Q: What is the target, and where does the antibody sit on it?

A: It is a bacterial high-potential iron-sulfur protein, a small electron carrier. The modelled site includes a hydrophobic patch and neighbouring loops. Every structure here is computed, and each effect on binding comes from a calculated assessment of the interface, not from an experiment.

Q: Here is the target sequence: MTDETSRRNVLRAGLGMLAGALIPARALAQQKIAQKLVQYQEKPKGPQECDNCLHFVPPASCKMVDGKINPKGWCQLYAPKPKS

The starting antibody Fv, numbered sequentially along each chain, is: VH: QVQLQQSGTELMRPGASVKISCKAFGYTFIVFGINWMKQRPGQGLDWIGYIYPGNDEITNNRKFKGKATLTVDRSSSTAYMELSSLTSEDSAVYYCARERPALGDLDYWGQGTLVTVSA VL: DIVLTQSPTYLAVSLGQRATISCRASESVIDDDIVKLHWYQQKPGQPPKLLIYRASDLQSGIPARFSGSGSRTDFTLTINPVETDDVATYYCQQAAQDPSTFGSGTKLEIK

Computed backbone of the complex, before any changes:
Amino acid sequence: MTDETSRRNVLRAGLGMLAGALIPARALAQQKIAQKLVQYQEKPKGPQECDNCLHFVPPASCKMVDGKINPKGWCQLYAPKPKS
Amino acid sequence: QVQLQQSGTELMRPGASVKISCKAFGYTFIVFGINWMKQRPGQGLDWIGYIYPGNDEITNNRKFKGKATLTVDRSSSTAYMELSSLTSEDSAVYYCARERPALGDLDYWGQGTLVTVSA
Amino acid sequence: DIVLTQSPTYLAVSLGQRATISCRASESVIDDDIVKLHWYQQKPGQPPKLLIYRASDLQSGIPARFSGSGSRTDFTLTINPVETDDVATYYCQQAAQDPSTFGSGTKLEIK
Repeated sequence: MTDETSRRNVLRAGLGMLAGALIPARALAQQKIAQKLVQYQEKPKGPQECDNCLHFVPPASCKMVDGKINPKGWCQLYAPKPKS
Repeated sequence: QVQLQQSGTELMRPGASVKISCKAFGYTFIVFGINWMKQRPGQGLDWIGYIYPGNDEITNNRKFKGKATLTVDRSSSTAYMELSSLTSEDSAVYYCARERPALGDLDYWGQGTLVTVSA
Repeated sequence: DIVLTQSPTYLAVSLGQRATISCRASESVIDDDIVKLHWYQQKPGQPPKLLIYRASDLQSGIPARFSGSGSRTDFTLTINPVETDDVATYYCQQAAQDPSTFGSGTKLEIK
């Protein structure tokens, strides 16, 4: 994994930055954002829910947001899955 | 409702510096990127760079290195761009826009700030 | 840097007809398995507005007569049917590689 090749690697940016520290190292690219910071909720927002989100990892986790994720939940980083 | 509100029109003289603000509303400021664009009258869009407010990660277009400096104030949810050593080539509308992480699209834009540099 | 070549520069279309706008990238705009090619509409005196992201996904609040398609380097924005509200300049943008770049724009007019 390259450390700075993608300016949009939120995993590294989100976790490394919460404490005010600049941490571009590869290991920190895998740290996730706290649920509170993305206003995670355990209910969908209209048709939007984690189980149809780009970032969802079955059965109950997310590529970007830390902790256990309700598949019917939602957060402000929601993006729909790509069309097939 | 997500909104980016930019500071007003700037009438500047050559050699001066100007700092443009972009205040964010309706979302968690530190988890989305802020991009800056330049558009001269009747022209296309030039990407200046981005800043991620959570960690101050900055990428500048080399075309604007030394010209544009990007900063944020997390306590006021405000991004700033400072343009230095102004010339008539810097006369343009400048936009800030929110970037969705991983996607890189610009889903909300500020209203624009006109900067006019005249001798 | 990735160059985005839009064609045509100017496009005149009758009301109710189909408009087709092309964006060709000098290299692939796929990054981390995501197609990072996005489309914007800009009317005079206004900021650009996101229409389509990831080449083909319709942004919330955008009418379904806008659609996008394409792969890797060749992309198309389609407006069907064209309405008077669509008179604007359209830009493609890639976010796959820094610096992010925009196409030079396509100005749509009603003939």

What holds them together?

A: Heavy Thr28, Ile30, Val31 and Phe32 in CDR-H1 cover target Ile33, Leu37, Val38, Gln76 and Leu77. CDR-H3 reaches target Met64, Leu77 and Ala79, while light Tyr53 and Arg54 meet target Pro80. Heavy Glu99 and light Asp98 form salt bridges with target Arg8.

Q: What does light alanine 95 to glycine, in CDR-L3, do?

A: It comes out level in the prediction, so the starting antibody remains the working design. Ala95 only grazes target Arg8. With glycine the pose shifts and the backbone hydrogen-bonds to target Arg7, for no net gain.

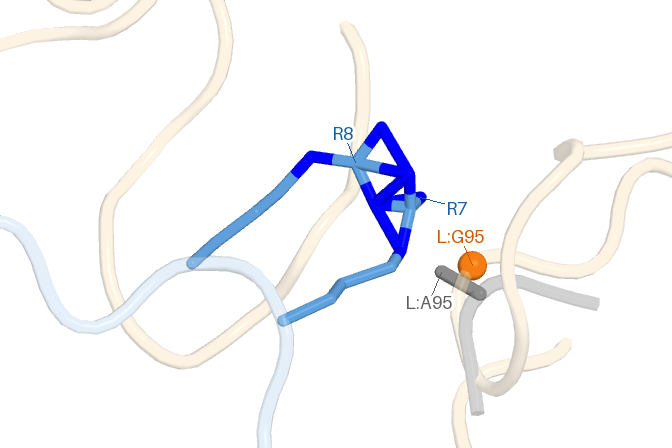
Light alanine 95 to glycine beside target Arg7 and Arg8, with the old side chain gray, the new one orange and target residues blue. In every panel, a dashed line is a polar contact in that particular model; the text follows the consensus of the predictions, so the two can differ.

Q: And heavy glutamate 57 to aspartate, in CDR-H2?

A: The prediction is about the same, and the mutation is not kept. The shorter acid trades a faint contact with target Arg7 for one with Ala13 as the pose moves. Neither appears to contribute much.

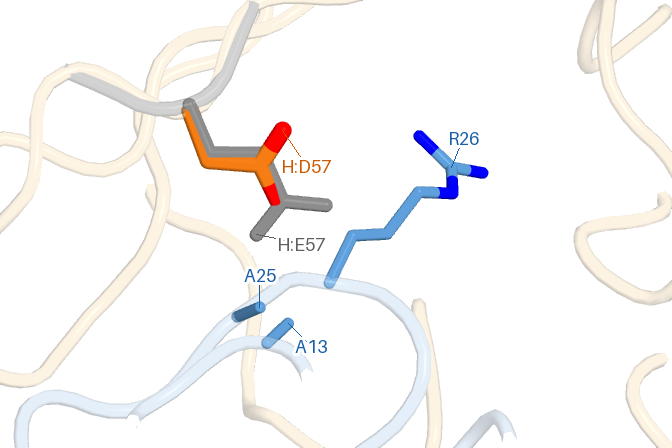
Heavy glutamate 57 to aspartate near target Ala13, Ala25 and Arg26, with the old binder laid onto the new pose.

Q: What about heavy proline 101 to glycine, in CDR-H3?

A: That design comes out behind in the prediction and is dropped. Proline rests against target Met64 and Leu77, whereas the glycine variant cannot be placed reliably. Removing the ring probably costs hydrophobic contact and may loosen the loop.

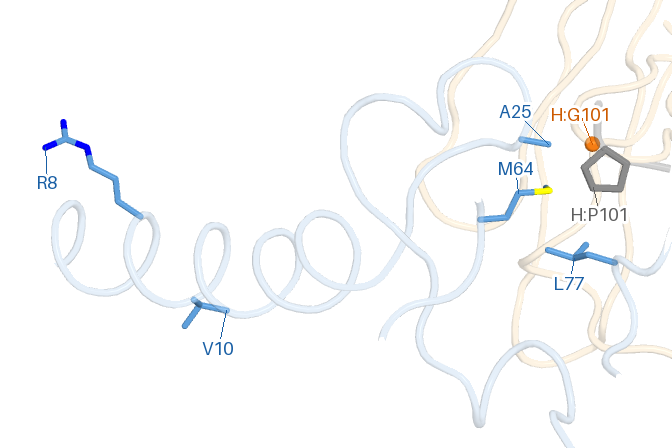
Heavy proline 101 to glycine, with target Met64 and Leu77.

Q: How does heavy glycine 104 to arginine, in the same loop, fare?

A: It comes out ahead in the prediction and becomes the working design. Glycine brushes target Arg8; arginine puts a like charge near it, and heavy Glu99 loses its contact and salt bridge with that residue. In the shifted pose, however, heavy Leu103 gains target Leu54 and light Arg54 gains target Pro82. The benefit may lie in that repositioning.

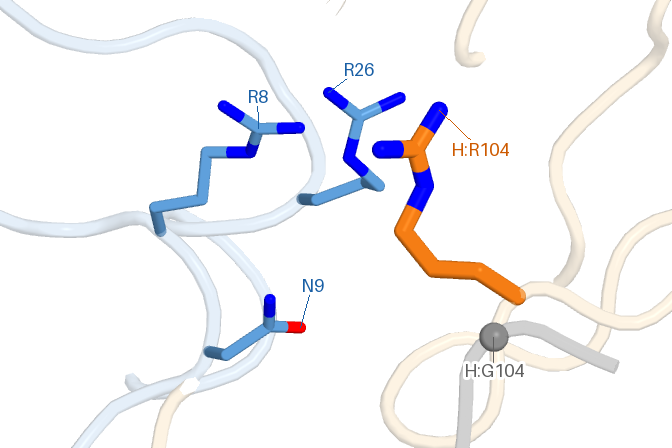
Heavy glycine 104 to arginine, with target Arg8, Asn9 and Arg26.

Q: What happens with heavy glutamate 57 to tyrosine?

A: In the prediction it falls behind, so glutamate stays. The acid has no stable target partner in the working design, and tyrosine leaves the binding pose uncertain. The contacts do not explain the loss.

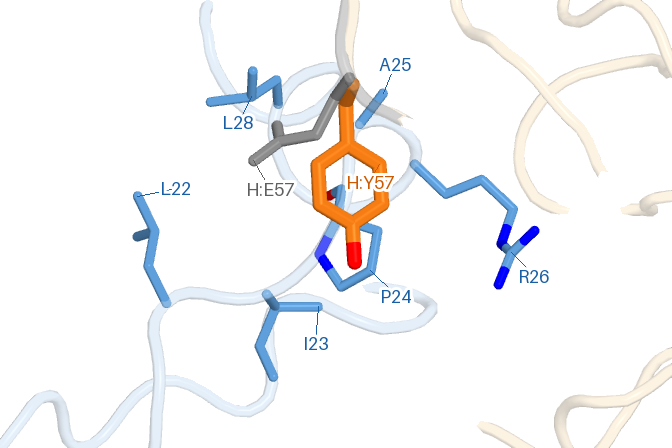
Heavy glutamate 57 to tyrosine, laid onto the earlier design's pose near target Pro24, Ala25 and Arg26.

Q: And heavy leucine 103 to phenylalanine, in CDR-H3?

A: This one lands far behind in the prediction and is discarded. Leucine nestles against target Leu54 and Ala79, but no dependable arrangement emerges with phenylalanine. Both are hydrophobic, so the larger, rigid ring may simply fit poorly.

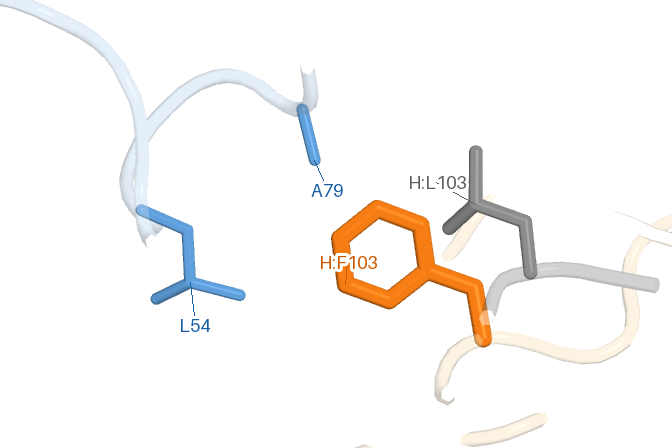
Heavy leucine 103 to phenylalanine, with target Leu54 and Ala79.

Q: What of light aspartate 33 to asparagine, in CDR-L1?

A: The prediction hardly changes, and aspartate stays. The pose shifts, but neither residue keeps contact with the target, so this charge seems to matter little.

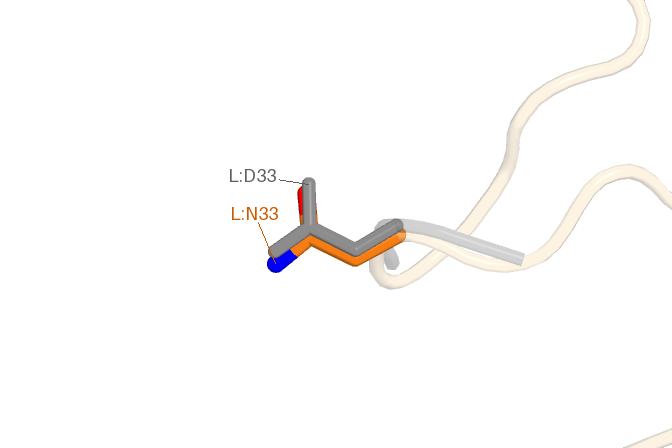
Light aspartate 33 to asparagine, with the old binder laid onto the new pose and no target residue close enough to draw.

Q: How about heavy leucine 103 to methionine?

A: It draws level in the prediction, and leucine is retained. In an altered pose, methionine keeps the contact with target Ala79 but not Leu54. Its flexible chain presumably adapts where a ring cannot.

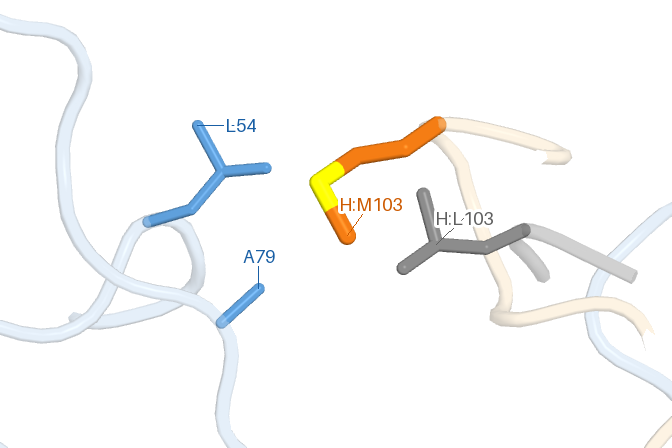
Heavy leucine 103 to methionine, with target Leu54 and Ala79.

Q: What does heavy alanine 102 to tryptophan, in CDR-H3, do?

A: It puts the design behind in the prediction and is not adopted. Alanine lightly touches target Leu54 and His55, while the tryptophan variant has no trustworthy placement. There may be too little room for its double ring.

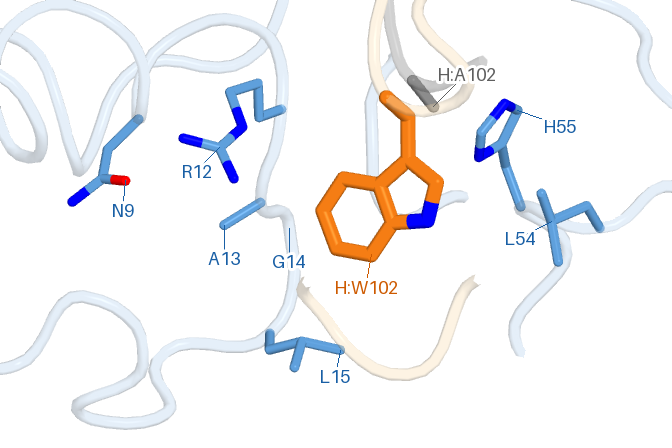
Heavy alanine 102 to tryptophan, with target Leu54 and His55.

Q: And light aspartate 31 to tyrosine, in CDR-L1?

A: The design moves ahead in the prediction, and Tyr31 is carried forward. Neither residue has a lasting target contact, but the pose changes and salt bridges appear elsewhere: heavy Glu57 with target Arg26, heavy Glu99 with target Arg8, and light Asp57 with target Lys83. The effect looks indirect.

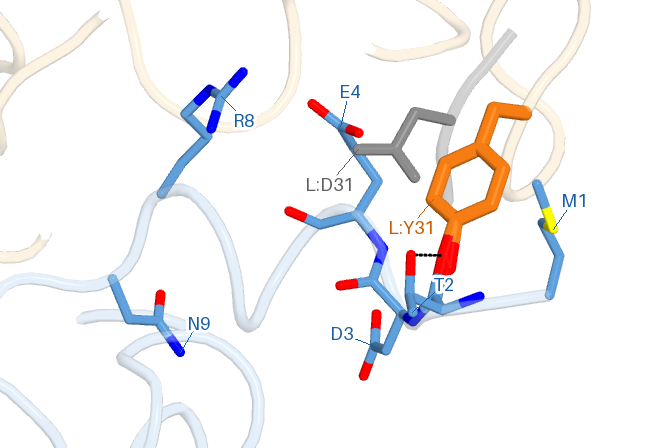
Light aspartate 31 to tyrosine, with target Asp3, Glu4 and Arg8.

Q: On this background, what does heavy glutamate 57 to aspartate do?

A: The two come out about even in the prediction, so glutamate remains. Aspartate gives up the salt bridge with target Arg26 and merely skims Arg7. The shifted pose also loses the bridges to target Arg8 and Lys83, which suggests these pairings alone do not explain the previous gain.

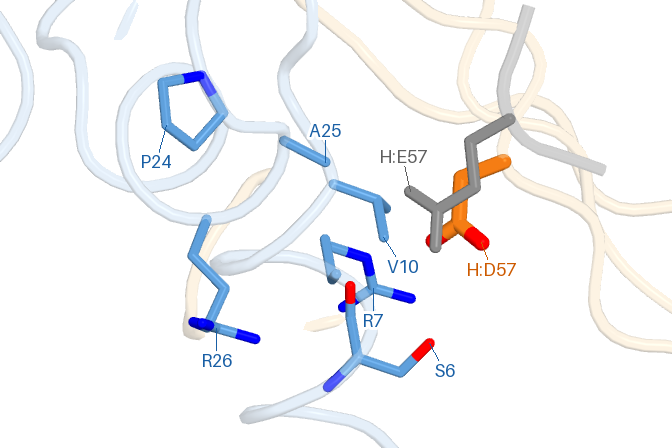
Heavy glutamate 57 to aspartate, with target Arg7 and Arg26.

Q: What about heavy tyrosine 27 to serine, heavy alanine 102 to valine and light tyrosine 31 to tryptophan together?

A: The combination comes out far behind in the prediction, and none is kept. Beforehand, heavy Tyr27 in CDR-H1 grazes target Gln76, heavy Ala102 grazes target Leu54 and His55, and light Tyr31 has no steady partner. Afterwards the pose is unresolved, and no single mutation can be blamed.

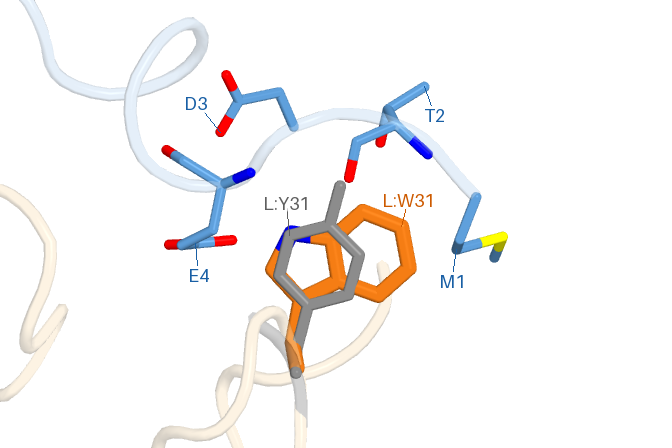
Light tyrosine 31 to tryptophan, laid onto the earlier design's pose near target Met1, Thr2, Asp3 and Glu4.

Q: How does heavy proline 101 to histidine fare?

A: Histidine comes out ahead in the prediction and joins the working design. Like proline, it lies against target Met64 and Leu77, though the pose shifts and light Asp57 loses its bridge to target Lys83. Given the glycine result, a side chain covering this patch seems to matter more than proline's stiffness.

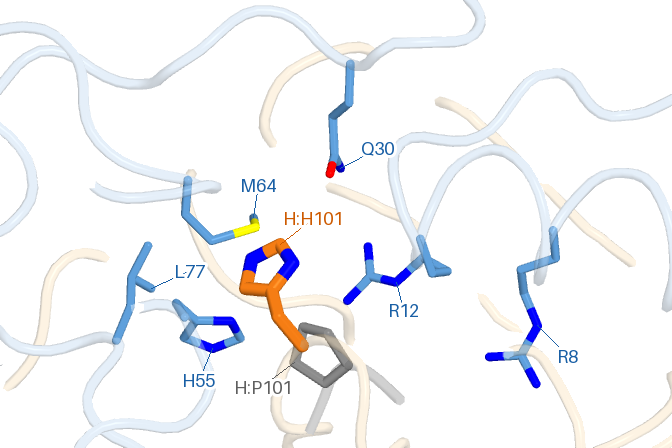
Heavy proline 101 to histidine, with target His55, Met64 and Leu77.

Q: And heavy alanine 102 to glycine?

A: The prediction puts it far behind, so alanine stays. The slight contacts with target Leu54 and His55 give way to a complex that cannot be modelled with confidence. Such small contacts hardly explain so large a loss.

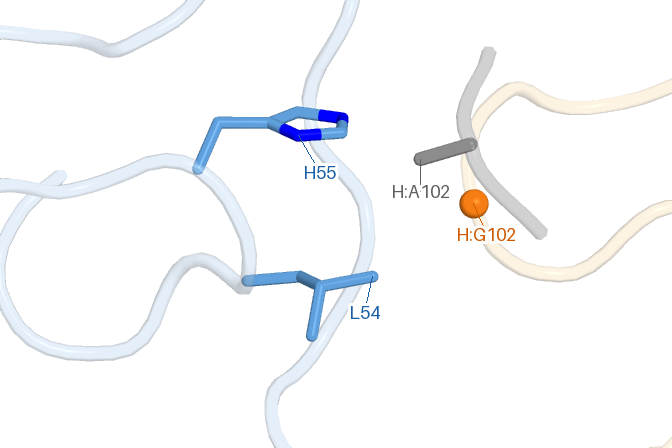
Heavy alanine 102 to glycine, with target Leu54 and His55.

Q: What happens with heavy glycine 54 to isoleucine, heavy alanine 102 to glycine and light serine 100 to threonine together?

A: They come out ahead in the prediction, and all are carried forward. Heavy Ile54 in CDR-H2 brushes target Ile33, where glycine had no regular contact. Heavy Gly102 skims target Leu54 and His55 as alanine did, and light residue 100 in CDR-L3 has no steady partner either way.

In the new pose, heavy His101 makes a backbone hydrogen bond to target His55, light Ile34 meets target Leu54, and light Asp57 regains target Lys83. Since Gly102 alone is far behind, its effect evidently depends on its companions, and the credit belongs to the set.

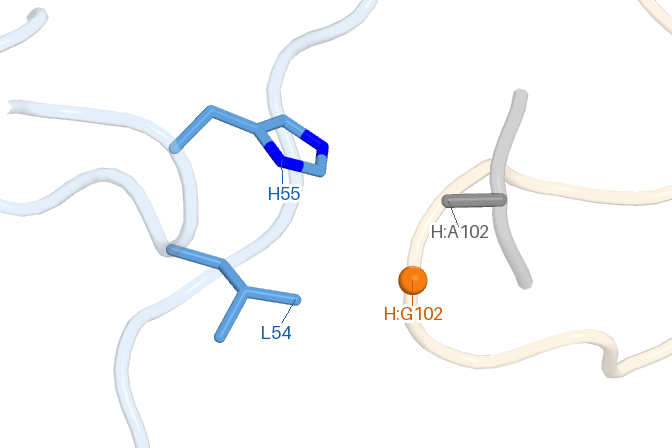
Heavy alanine 102 to glycine within the combined design, with target Leu54 and His55.

Q: What about heavy glycine 102 to tyrosine?

A: Tyrosine falls behind in the prediction and is not kept. It presses against target His55, which glycine only skims, but the pose moves and heavy His101 loses its backbone hydrogen bond to that residue. As with tryptophan, bulk here seems to disturb the loop's fit.

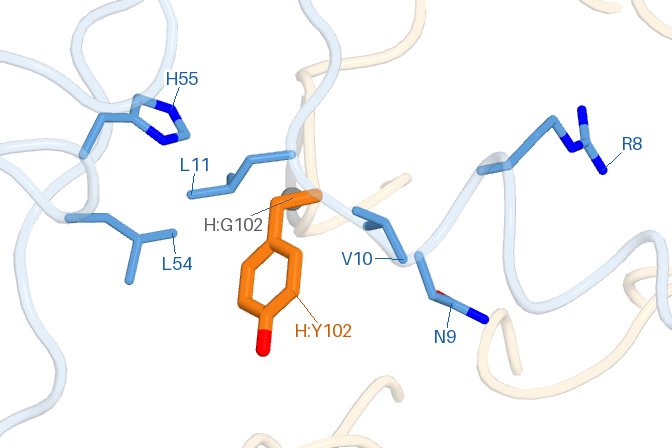
Heavy glycine 102 to tyrosine near target Leu54 and His55, with the old binder laid onto the new pose.

Q: Which design is best overall?

A: The one carrying heavy Ile54, His101, Gly102 and Arg104 with light Tyr31 and Thr100. It comes out far ahead of the start in the prediction, with a confidently modelled interface.

Its sequence is: VH: QVQLQQSGTELMRPGASVKISCKAFGYTFIVFGINWMKQRPGQGLDWIGYIYPINDEITNNRKFKGKATLTVDRSSSTAYMELSSLTSEDSAVYYCARERHGLRDLDYWGQGTLVTVSA VL: DIVLTQSPTYLAVSLGQRATISCRASESVIYDDIVKLHWYQQKPGQPPKLLIYRASDLQSGIPARFSGSGSRTDFTLTINPVETDDVATYYCQQAAQDPTTFGSGTKLEIK

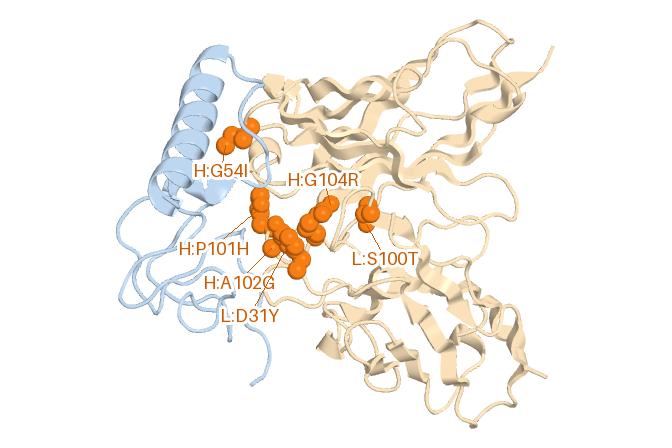
The whole final complex, with the target pale blue, the binder pale orange and side chains that differ from the start as orange spheres.

Q: So what does this target want from a binder?

A: The predictions favor hydrophobic coverage edged with hydrogen bonds. Heavy Ile30, Val31 and Phe32 supply nonpolar surface around target Ile33, Leu37, Val38 and Leu77, while heavy Thr28 hydrogen-bonds to target Leu37 and Gln76. These persist throughout, though none is tested by mutation.

In CDR-H3, the predictions favor histidine at 101 over target Met64 and Leu77, leucine or methionine at 103 by target Ala79, and a small residue at 102. Arginine at 104 helps, apparently indirectly. On the light chain, Ile34 meets target Leu54, Tyr53 and Arg54 hold the loop from target Pro80 to Pro82, and Asp57 pairs with target Lys83.

On the heavy chain, they disfavor glycine at 101, large aromatics at 102 or 103, tyrosine at 57, and glycine at 102 without its companion mutations. Salt bridges come and go with the pose, and are a poor guide to predicted binding on their own.